Scientist: The target is a DUF3846 domain-containing protein from Streptomyces: MSFDIFVCRFENGEPAALDMSAAHEVLGPHVVARDPETNFLLVRTAEREEAGVYFNNPTGITFNRFGGDGIMDLLAVLLRRLDAVLVVPGGPTVIQRDEDQELLPAALRDEWPVVVARTGAEIDRAIRAS

The starting antibody Fv, numbered sequentially along each chain, is: VH: QVQLVQSGAEVKKPGASVKVSCKASGYTFTLYIIHWVRQAPGQGLEWVGWINPLLSIPFYAQKFRGRVTMTRDTSISTAYMELSRLRSDDTAVYYCARSPFPIRSGSGLFDPWGRGTLVTVSS VL: QAVLTQPPSVSGAPGQRVTISCTGSSSNIDDGYDVHWYQQLPGTAPKLLIYEDNKRPSGVPDRFSGSKSGTSASLAITGLQAEDEADYYCQSYDSSTNDQVFGGGTQLTVL

Here is the predicted structure of the unmutated complex.
């Protein structure tokens, strides 16, 4: 895919801190390259699927140039571990529970679709359907 | 009408910092990216970085990393660029510009632009 | 040195056609990365002229056109007018740095 997607959390409509230690625990086994200057990791699955990952400490993680079922499964694990949402530019915003909708900024709730998805396959379907 | 209104000209000494503002109107501020681009006298355009106002996530050109900070205040639809440890070769007009959200892998088009803020660094 | 290479200047007479080239590399100008063009009139901010290789925003006359082939892009101006005298910049994304990148600019003189 040729666009960025964003792992983040919101409290009262504002960006909130992510547990970046937990994020590194999830991604660490898959890291094949790093650029510390930009807080960048290249992750790769056993099937050679890749994603660029930027750490926007303390509130965000950006996935760039990503694709494949394994990357989607990894993203699903990451969202669950971080209790995070996925912002897809232009929509949808992917949440894990219906009640998480109340935490989103009004712009996301009002201008883009919000979808509940928990598995890699569900997340992939949500991204592709938009 | 979509507008970006920038703060006024600044004169600074080497070693100081400057903070330039860019107030947006006529659109939903958090759903578009704000870029900063500078132009030294008689020179071309040079990209400084962008901020995603929705998520408060910046990305800086390598040349400016460690010296630039981009922030925003969504309550007043305003983006900021702060450049520290100024040198005489930082003298330039600093523009803000809007790009669509989503960005195709960082490929932004810039429309509209602010009118620019002249920052002069002289001893 | 600008990442994208443009001629420093071009000139033409009223009514003529001119082209401005923008040469990059596979990390910035290829079929995956759009090229945008800006016109900067003297003393003003740049203005979007062409986006996504060949598209014109509302209000830009059809005598301005863009194209892309290989690692190069081109801006063409037909029916040249005195008001076209300006600086022109191409811009793209560079995948090796993840930066937005500009050409060095081309000063168009209308003779």
């Amino acid at each position: 895919m040729s666009f960025d997607i964003f792992v983040c959390r919101f409290e009262n409509g504002e960006p909130a801190a992510l547990d970046m230690s937990a994020a590194h625990e999830v991604l660490g086994p898959h890291v094949v390259a790093r650029d510390p200057e930009t807080n960048f990791l290249l992750v790769r699955t056993a099937e050679r699927e890749e994603a660029g990952v930027y750490f926007n400490n303390p509130t965000g993680i950006t996935f760039n140039r990503f694709g494949g079922d394994g990357i989607m499964d990894l993203l699903a694990v990451l969202l669950r571990r971080l209790d995070a949402v996925l912002v897809v530019p232009g929509g949808p915003t992917v949440i894990q529970r219906d009640e998480d909708q109340e935490l989103l900024p009004a712009a996301l709730r009002d201008e883009w679709p919000v979808v509940v998805a928990r598995t890699g396959a569900e997340i992939d379907r949500a991204i592709r359907a938009s | 009408q979509v507008q970006l209104v920038q703060s006024g000209a600044e004169v600074k000494k080497p070693g100081a910092s400057v903070k330039v503002s860019c107030k947006a109107s006529g659109y939903t501020f958090t759903l578009y990216i704000i870029h900063w681009v500078r132009q030294a006298p008689g020179q071309g355009l040079e990209w400084v970085g962008w901020i995603n106002p929705l998520l408060s996530i910046p990305f800086y050109a390598q040349k400016f990393r460690g010296r630039v900070t981009m922030t925003r205040d969504t309550s007043i639809s305003t983006a900021y660029m702060e450049l520290s440890r100024l040198r005489s070769d930082d003298t330039a007009v600093y523009y803000c510009a809007r790009s669509p959200f989503p960005i195709r892998s960082g490929s932004g088009l810039f429309d509209p632009w602010g009118r620019g803020t002249l920052v002069t660094v002289s001893s | 040195q600008a990442v994208l290479t443009q001629p420093p200047s071009v000139s033409g007479a009223p009514g003529q056609r001119v082209t401005i080239s923008c040469t990059g590399s596979s990390s910035n100008i290829d079929d995956g990365y759009d090229v945008h063009w800006y016109q900067q009139l003297p003393g003003t901010a740049p203005k979007l002229l062409i986006y996504e290789d060949n598209k014109r925003p509302s209000g830009v006359p059809d005598r301005f056109s863009g194209s892309k082939s290989g690692t190069s892009a081109s801006l063409a101006i037909t029916g040249l007018q005195a008001e076209d005298e300006a600086d022109y910049y191409c811009q793209s994304y560079d995948s090796s740095t993840n930066d937005q990148v500009f050409g060095g600019g081309t000063q168009l003189t209308v003779l």

All structures and binding outcomes here are computational predictions, and none has been measured.

What does heavy-chain L54H do in the first trial?

Colleague: The modelled interface deteriorates sharply. Heavy-chain Leu54 rests against target Leu108, a hydrophobic helix residue that may suit a polar ring poorly. That is only an inference, because the histidine variant cannot be placed reliably. The starting sequence remains the working design.

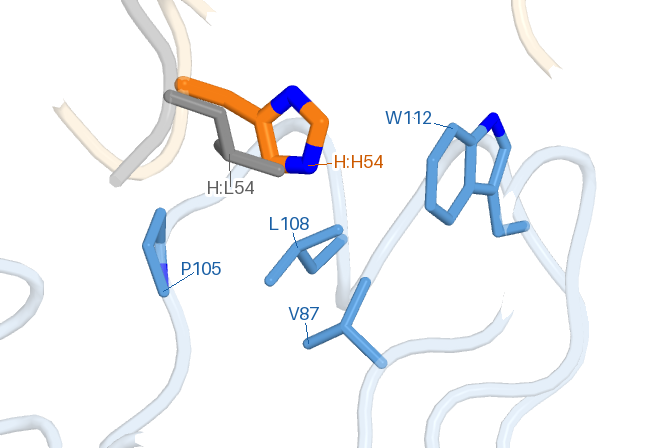
Heavy-chain L54H, with the old side chain gray, the new one orange, and target Val87, Pro105, Leu108 and Trp112 blue. In every panel, a dashed line is a polar contact in that particular model; the text follows the consensus of the predictions, so the two can differ.

Scientist: What about heavy-chain I57A?

Colleague: It is strongly disfavored by the calculation. Heavy-chain Ile57, in CDR-H2, lies against target Asn56, and with alanine no dependable binding arrangement emerges. A methyl group is probably too small to cover that surface, so isoleucine stays.

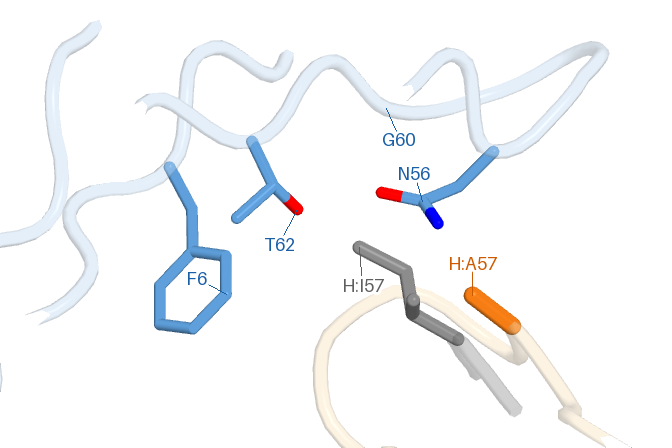
Heavy-chain I57A beside target Phe6, Asn56, Gly60 and Thr62.

Scientist: How does heavy-chain P102N fare, in CDR-H3?

Colleague: Predicted affinity increases greatly. Proline touches only target Pro89. Asparagine keeps that contact, reaches target Phe3 and Asp4, and hydrogen-bonds to the Asp4 backbone, plausibly because its amide offers a donor that proline lacks. Nearby, heavy-chain Phe101 gains target Val87 and heavy-chain Arg104 meets Asp4, although heavy-chain Phe59 leaves target Tyr54. This becomes the working design.

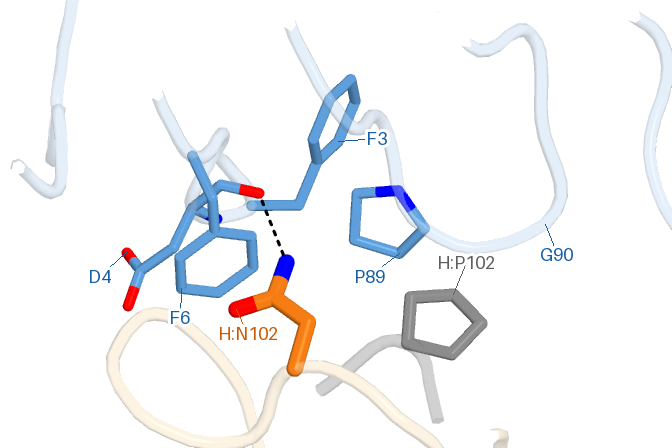
Heavy-chain P102N with target Phe3, Asp4 and Pro89.

Scientist: And light-chain Y33F?

Colleague: The predicted effect is neutral. Removing the hydroxyl from this CDR-L1 tyrosine costs a hydrogen bond to target Arg65, while the phenylalanine ring settles against target Ser2. Either the changes offset each other or the bond contributes little. The working design keeps tyrosine.

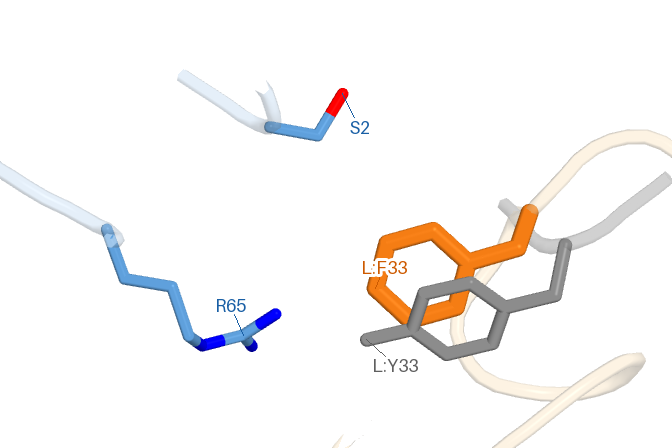
Light-chain Y33F near target Ser2 and Arg65.

Scientist: What happens with heavy-chain T28Y and L31N together?

Colleague: The pair underperforms badly in silico and is dropped. In CDR-H1, Thr28 hydrogen-bonds to target Glu111, and Leu31 sits against target Ala107, Glu111 and Trp112. The new tyrosine finds no lasting partner, and the asparagine only grazes Ala107 and Glu111. The antibody also shifts, and heavy-chain Asn102 loses its bond to target Asp4. Neither substitution can be blamed separately.

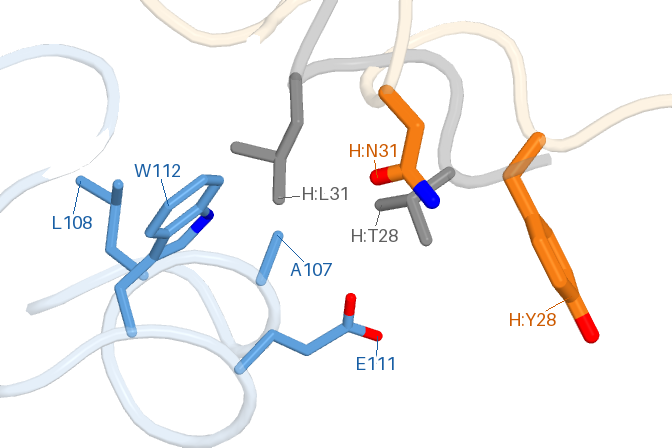
Heavy-chain T28Y and L31N with target Ala107, Leu108, Glu111 and Trp112.

Scientist: What does heavy-chain L54Y give?

Colleague: A large decrease in predicted affinity, so leucine stays. In the working design it nestles against target Pro105 and Leu108, whereas tyrosine yields no trustworthy model of the complex. Taken with histidine, this suggests that the site prefers an aliphatic side chain to a ring bearing polar atoms.

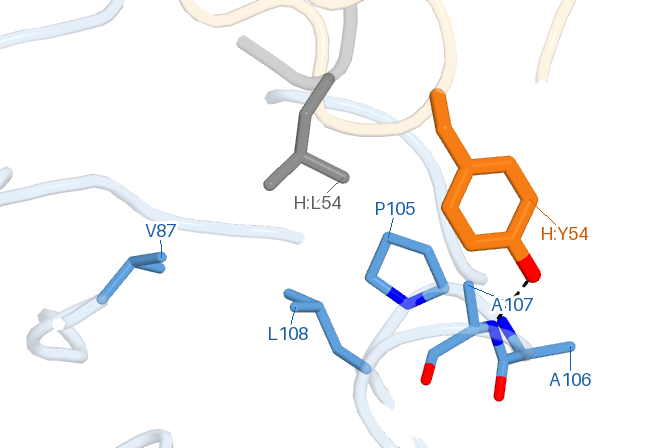
Heavy-chain L54Y beside target Val87, Pro105, Ala107 and Leu108.

Scientist: How about light-chain Y93R, in CDR-L3?

Colleague: The modelled interface improves. Tyrosine has no consistent contact there, but the long, positively charged arginine forms a salt bridge with target Asp4. The antibody repositions, bringing heavy-chain Trp50 and Ile57 onto target Phe6, while heavy-chain Leu55 trades target Cys8 for Val87 and heavy-chain Thr28 releases target Glu111. Both the charge pairing and the new packing may contribute. Y93R is carried forward.

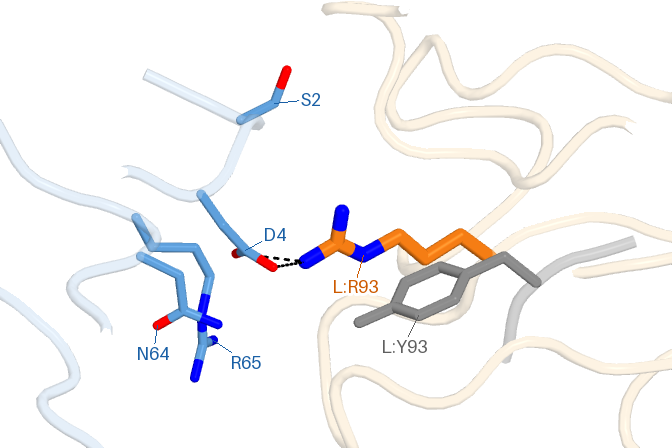
Light-chain Y93R with target Ser2, Asp4, Asn64 and Arg65.

Scientist: What comes of combining heavy-chain L55M and S105N?

Colleague: The predicted effect is negative, and neither is kept. Methionine retains leucine's contacts with target Phe6, Phe10 and Val87 and adds Cys8. Serine skims target Ser2, and asparagine skims Ser2 and Phe3. These local contacts do not explain the decline, though light-chain Asn98 does lose a hydrogen bond to target Asn64. The trial cannot separate the two substitutions.

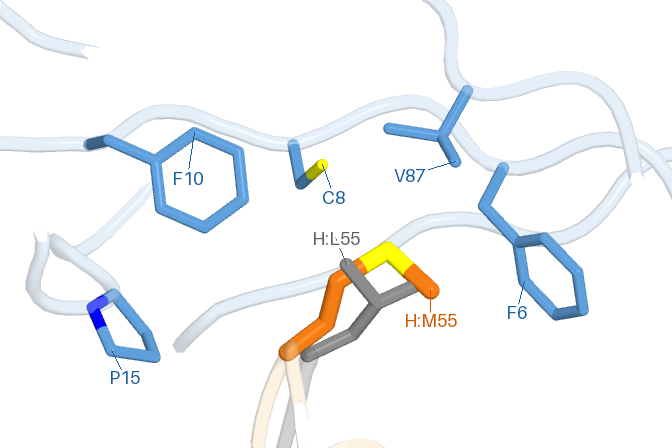
Heavy-chain L55M among target Phe6, Cys8, Phe10, Pro15 and Val87.

Scientist: And heavy-chain R104T, in CDR-H3?

Colleague: It is disfavored by the calculation. Heavy-chain Arg104 lies along target Phe3 and hydrogen-bonds to the target backbone at Pro89, Gly91 and Ile127. Threonine, presumably too short to span that distance, only brushes target Asp4 and Thr62. The bond from light-chain Asn98 to target Asn64 also goes. Arginine is retained.

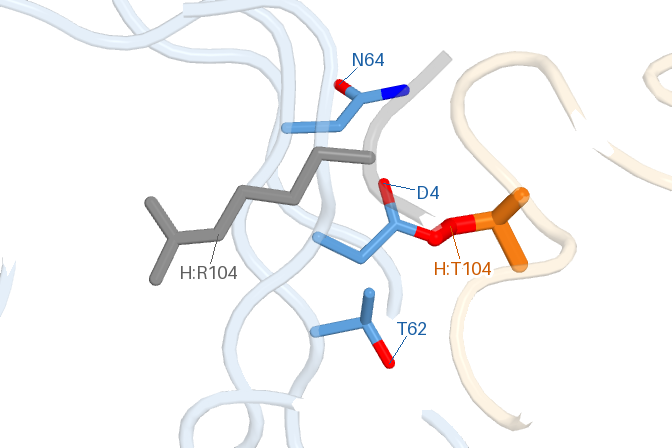
Heavy-chain R104T, with the old binder laid onto the new pose, near target Asp4, Thr62 and Asn64.

Scientist: What about heavy-chain R104L at the same position?

Colleague: Predicted affinity decreases steeply against the working design. Leucine holds none of arginine's contacts, and the losses spread: heavy-chain Phe101 leaves target Phe6, and light-chain Arg93 loses its salt bridge to target Asp4. Both replacements point to a need for arginine's reach and hydrogen-bond donors, so it stays.

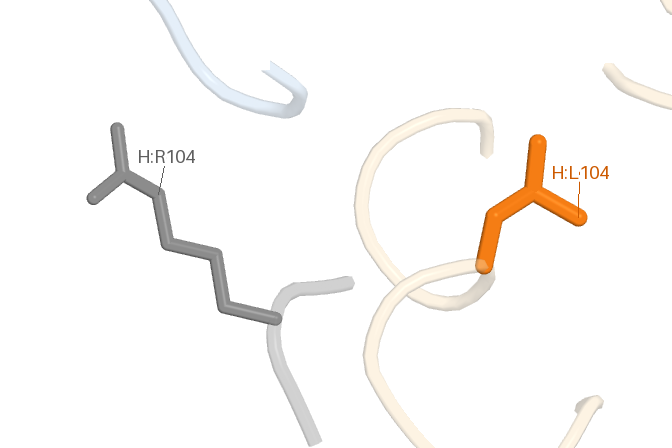
Heavy-chain R104L, with the old binder laid onto the new pose and no target residue close enough to draw.

Scientist: How do heavy-chain I57L and I103S do as a pair?

Colleague: The modelled interface is about as good as before. Leucine keeps isoleucine's contacts with target Asn56 and Gly60 but loses Phe6, and heavy-chain Leu55 slips off target Val87. Heavy-chain position 103 hardly reaches target Pro89 with either side chain. Given the alanine result, position 57 seems to need hydrophobic bulk more than an exact shape. The working design is unchanged.

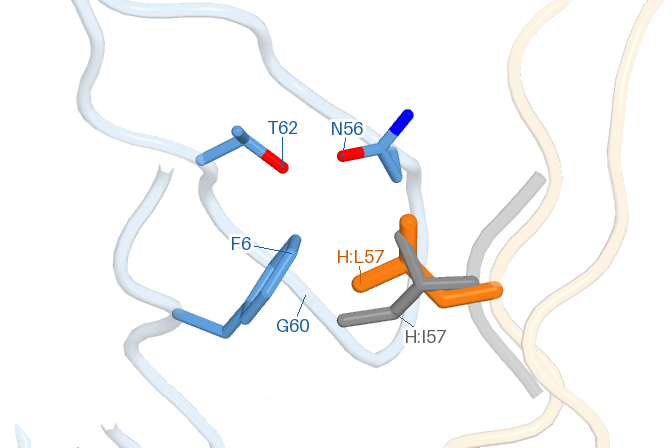
Heavy-chain I57L beside target Phe6, Asn56, Gly60 and Thr62.

Scientist: What is the result for heavy-chain S56Y with G108Y?

Colleague: This pair outperforms the working design in silico, and both are adopted. Where serine only grazes target Pro15 and Thr59, heavy-chain Tyr56 presses against Pro15, a natural partner for an aromatic ring, and bonds to Thr59 through its backbone. Glycine has no stable contact, whereas heavy-chain Tyr108 hydrogen-bonds to target Asp4. Heavy-chain Phe101 also gains a backbone-to-backbone bond with target Gly90. How the credit divides between the tyrosines is unknown.

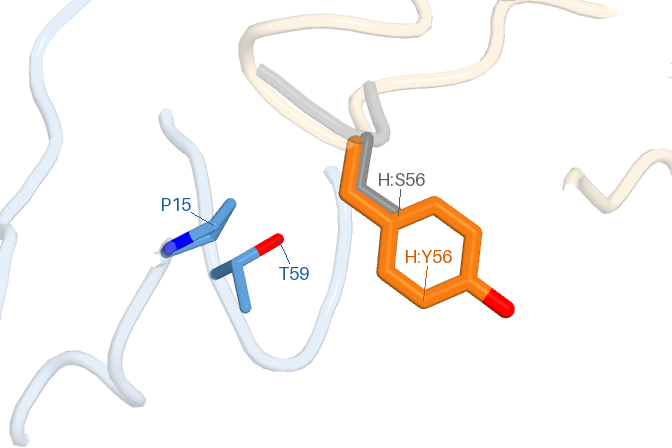
Heavy-chain S56Y with target Pro15 and Thr59.

Scientist: And heavy-chain P58T?

Colleague: The predicted effect is positive, so it joins the working design. Proline's backbone already hydrogen-bonds to target Asn56. Threonine preserves that and engages target Asn57 through both backbone and side chain. Meanwhile, target Arg65 gains a salt bridge with light-chain Asp31 and loses a bond to the backbone of light-chain Ser95. The benefit could come from the new bonds or from lifting proline's constraint on the loop.

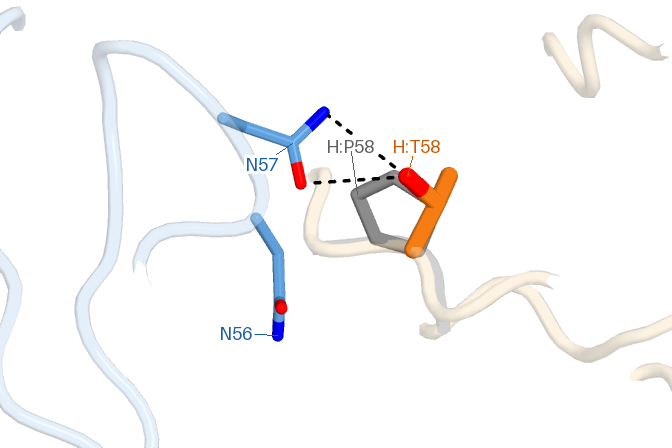
Heavy-chain P58T beside target Asn56 and Asn57.

Scientist: What does heavy-chain T58S do there?

Colleague: Predicted affinity is essentially level, and threonine stays. Serine lacks the bonds to target Asn56 and Asn57, merely brushing Asn56, and heavy-chain Leu54 loses target Ala107. Since those losses cost so little, the earlier gain may owe more to removing proline than to threonine's hydrogen bonds.

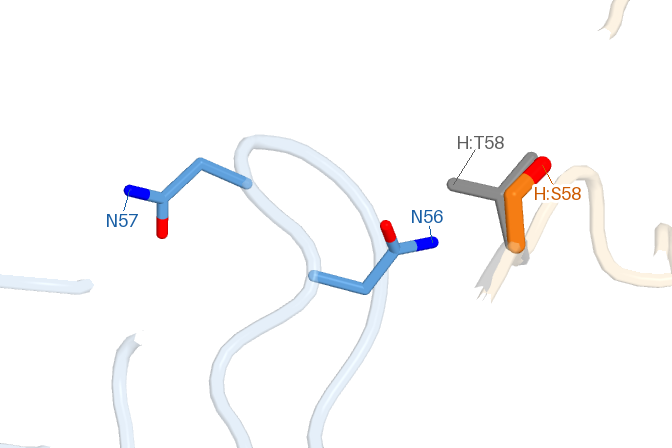
Heavy-chain T58S beside target Asn56 and Asn57.

Scientist: How does heavy-chain L55W fare?

Colleague: The modelled interface deteriorates, so leucine remains. Tryptophan keeps leucine's contacts with target Phe6, Cys8, Phe10, Val87 and Thr59, and adds Pro15. Its neighbors rearrange, however. Some contacts appear, including a bond from heavy-chain Thr28 to target Glu111, but heavy-chain Trp50, Leu54 and Tyr56 lose their respective links to target Phe6, Ala107 and Thr59. The large ring may crowd a patch that leucine already fills.

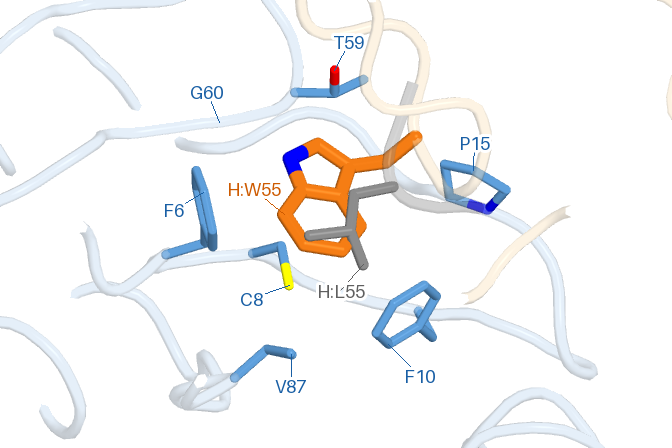
Heavy-chain L55W among target Phe6, Cys8, Phe10, Pro15, Thr59 and Val87.

Scientist: Which design ranks highest overall?

Colleague: The one carrying heavy-chain S56Y, P58T, P102N and G108Y with light-chain Y93R. It is strongly favored over the start by the calculation, and its interface is predicted with confidence. Its sequence is: VH: QVQLVQSGAEVKKPGASVKVSCKASGYTFTLYIIHWVRQAPGQGLEWVGWINPLLYITFYAQKFRGRVTMTRDTSISTAYMELSRLRSDDTAVYYCARSPFNIRSGSYLFDPWGRGTLVTVSS VL: QAVLTQPPSVSGAPGQRVTISCTGSSSNIDDGYDVHWYQQLPGTAPKLLIYEDNKRPSGVPDRFSGSKSGTSASLAITGLQAEDEADYYCQSRDSSTNDQVFGGGTQLTVL

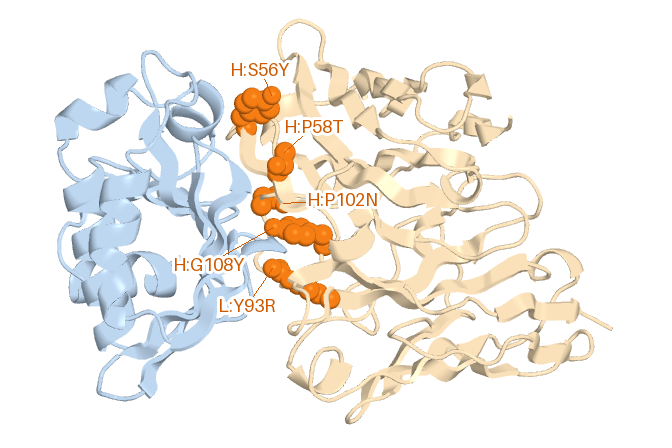
The whole final complex, with the target pale blue, the binder pale orange, and side chains that differ from the start as orange spheres.

Scientist: So what does this target want from a binder?

Colleague: The predictions favor a hydrophobic center. Heavy-chain Leu54 sits by target Pro105 and Leu108, heavy-chain Leu55 covers target Phe6, Cys8, Phe10 and Val87, and heavy-chain position 57 takes isoleucine or apparently leucine. Heavy-chain Trp50 and Phe101 add aromatic packing on target Phe6, though no trial varies them.

Around that center, they favor polar side chains with reach: light-chain Arg93 for target Asp4, heavy-chain Arg104 for the target backbone, and heavy-chain Tyr56 and Tyr108, judged only as a pair. They also prefer small polar residues to proline at heavy-chain positions 58 and 102, although Asn102 shows no steady contact in the final complex.

They disfavor rings at heavy-chain position 54, tryptophan at 55, alanine at 57, shorter uncharged residues at 104, and the heavy-chain pairs T28Y with L31N and L55M with S105N. A side chain that touches more of the target can still lower predicted affinity, so its neighbors' contacts deserve as much attention as its own.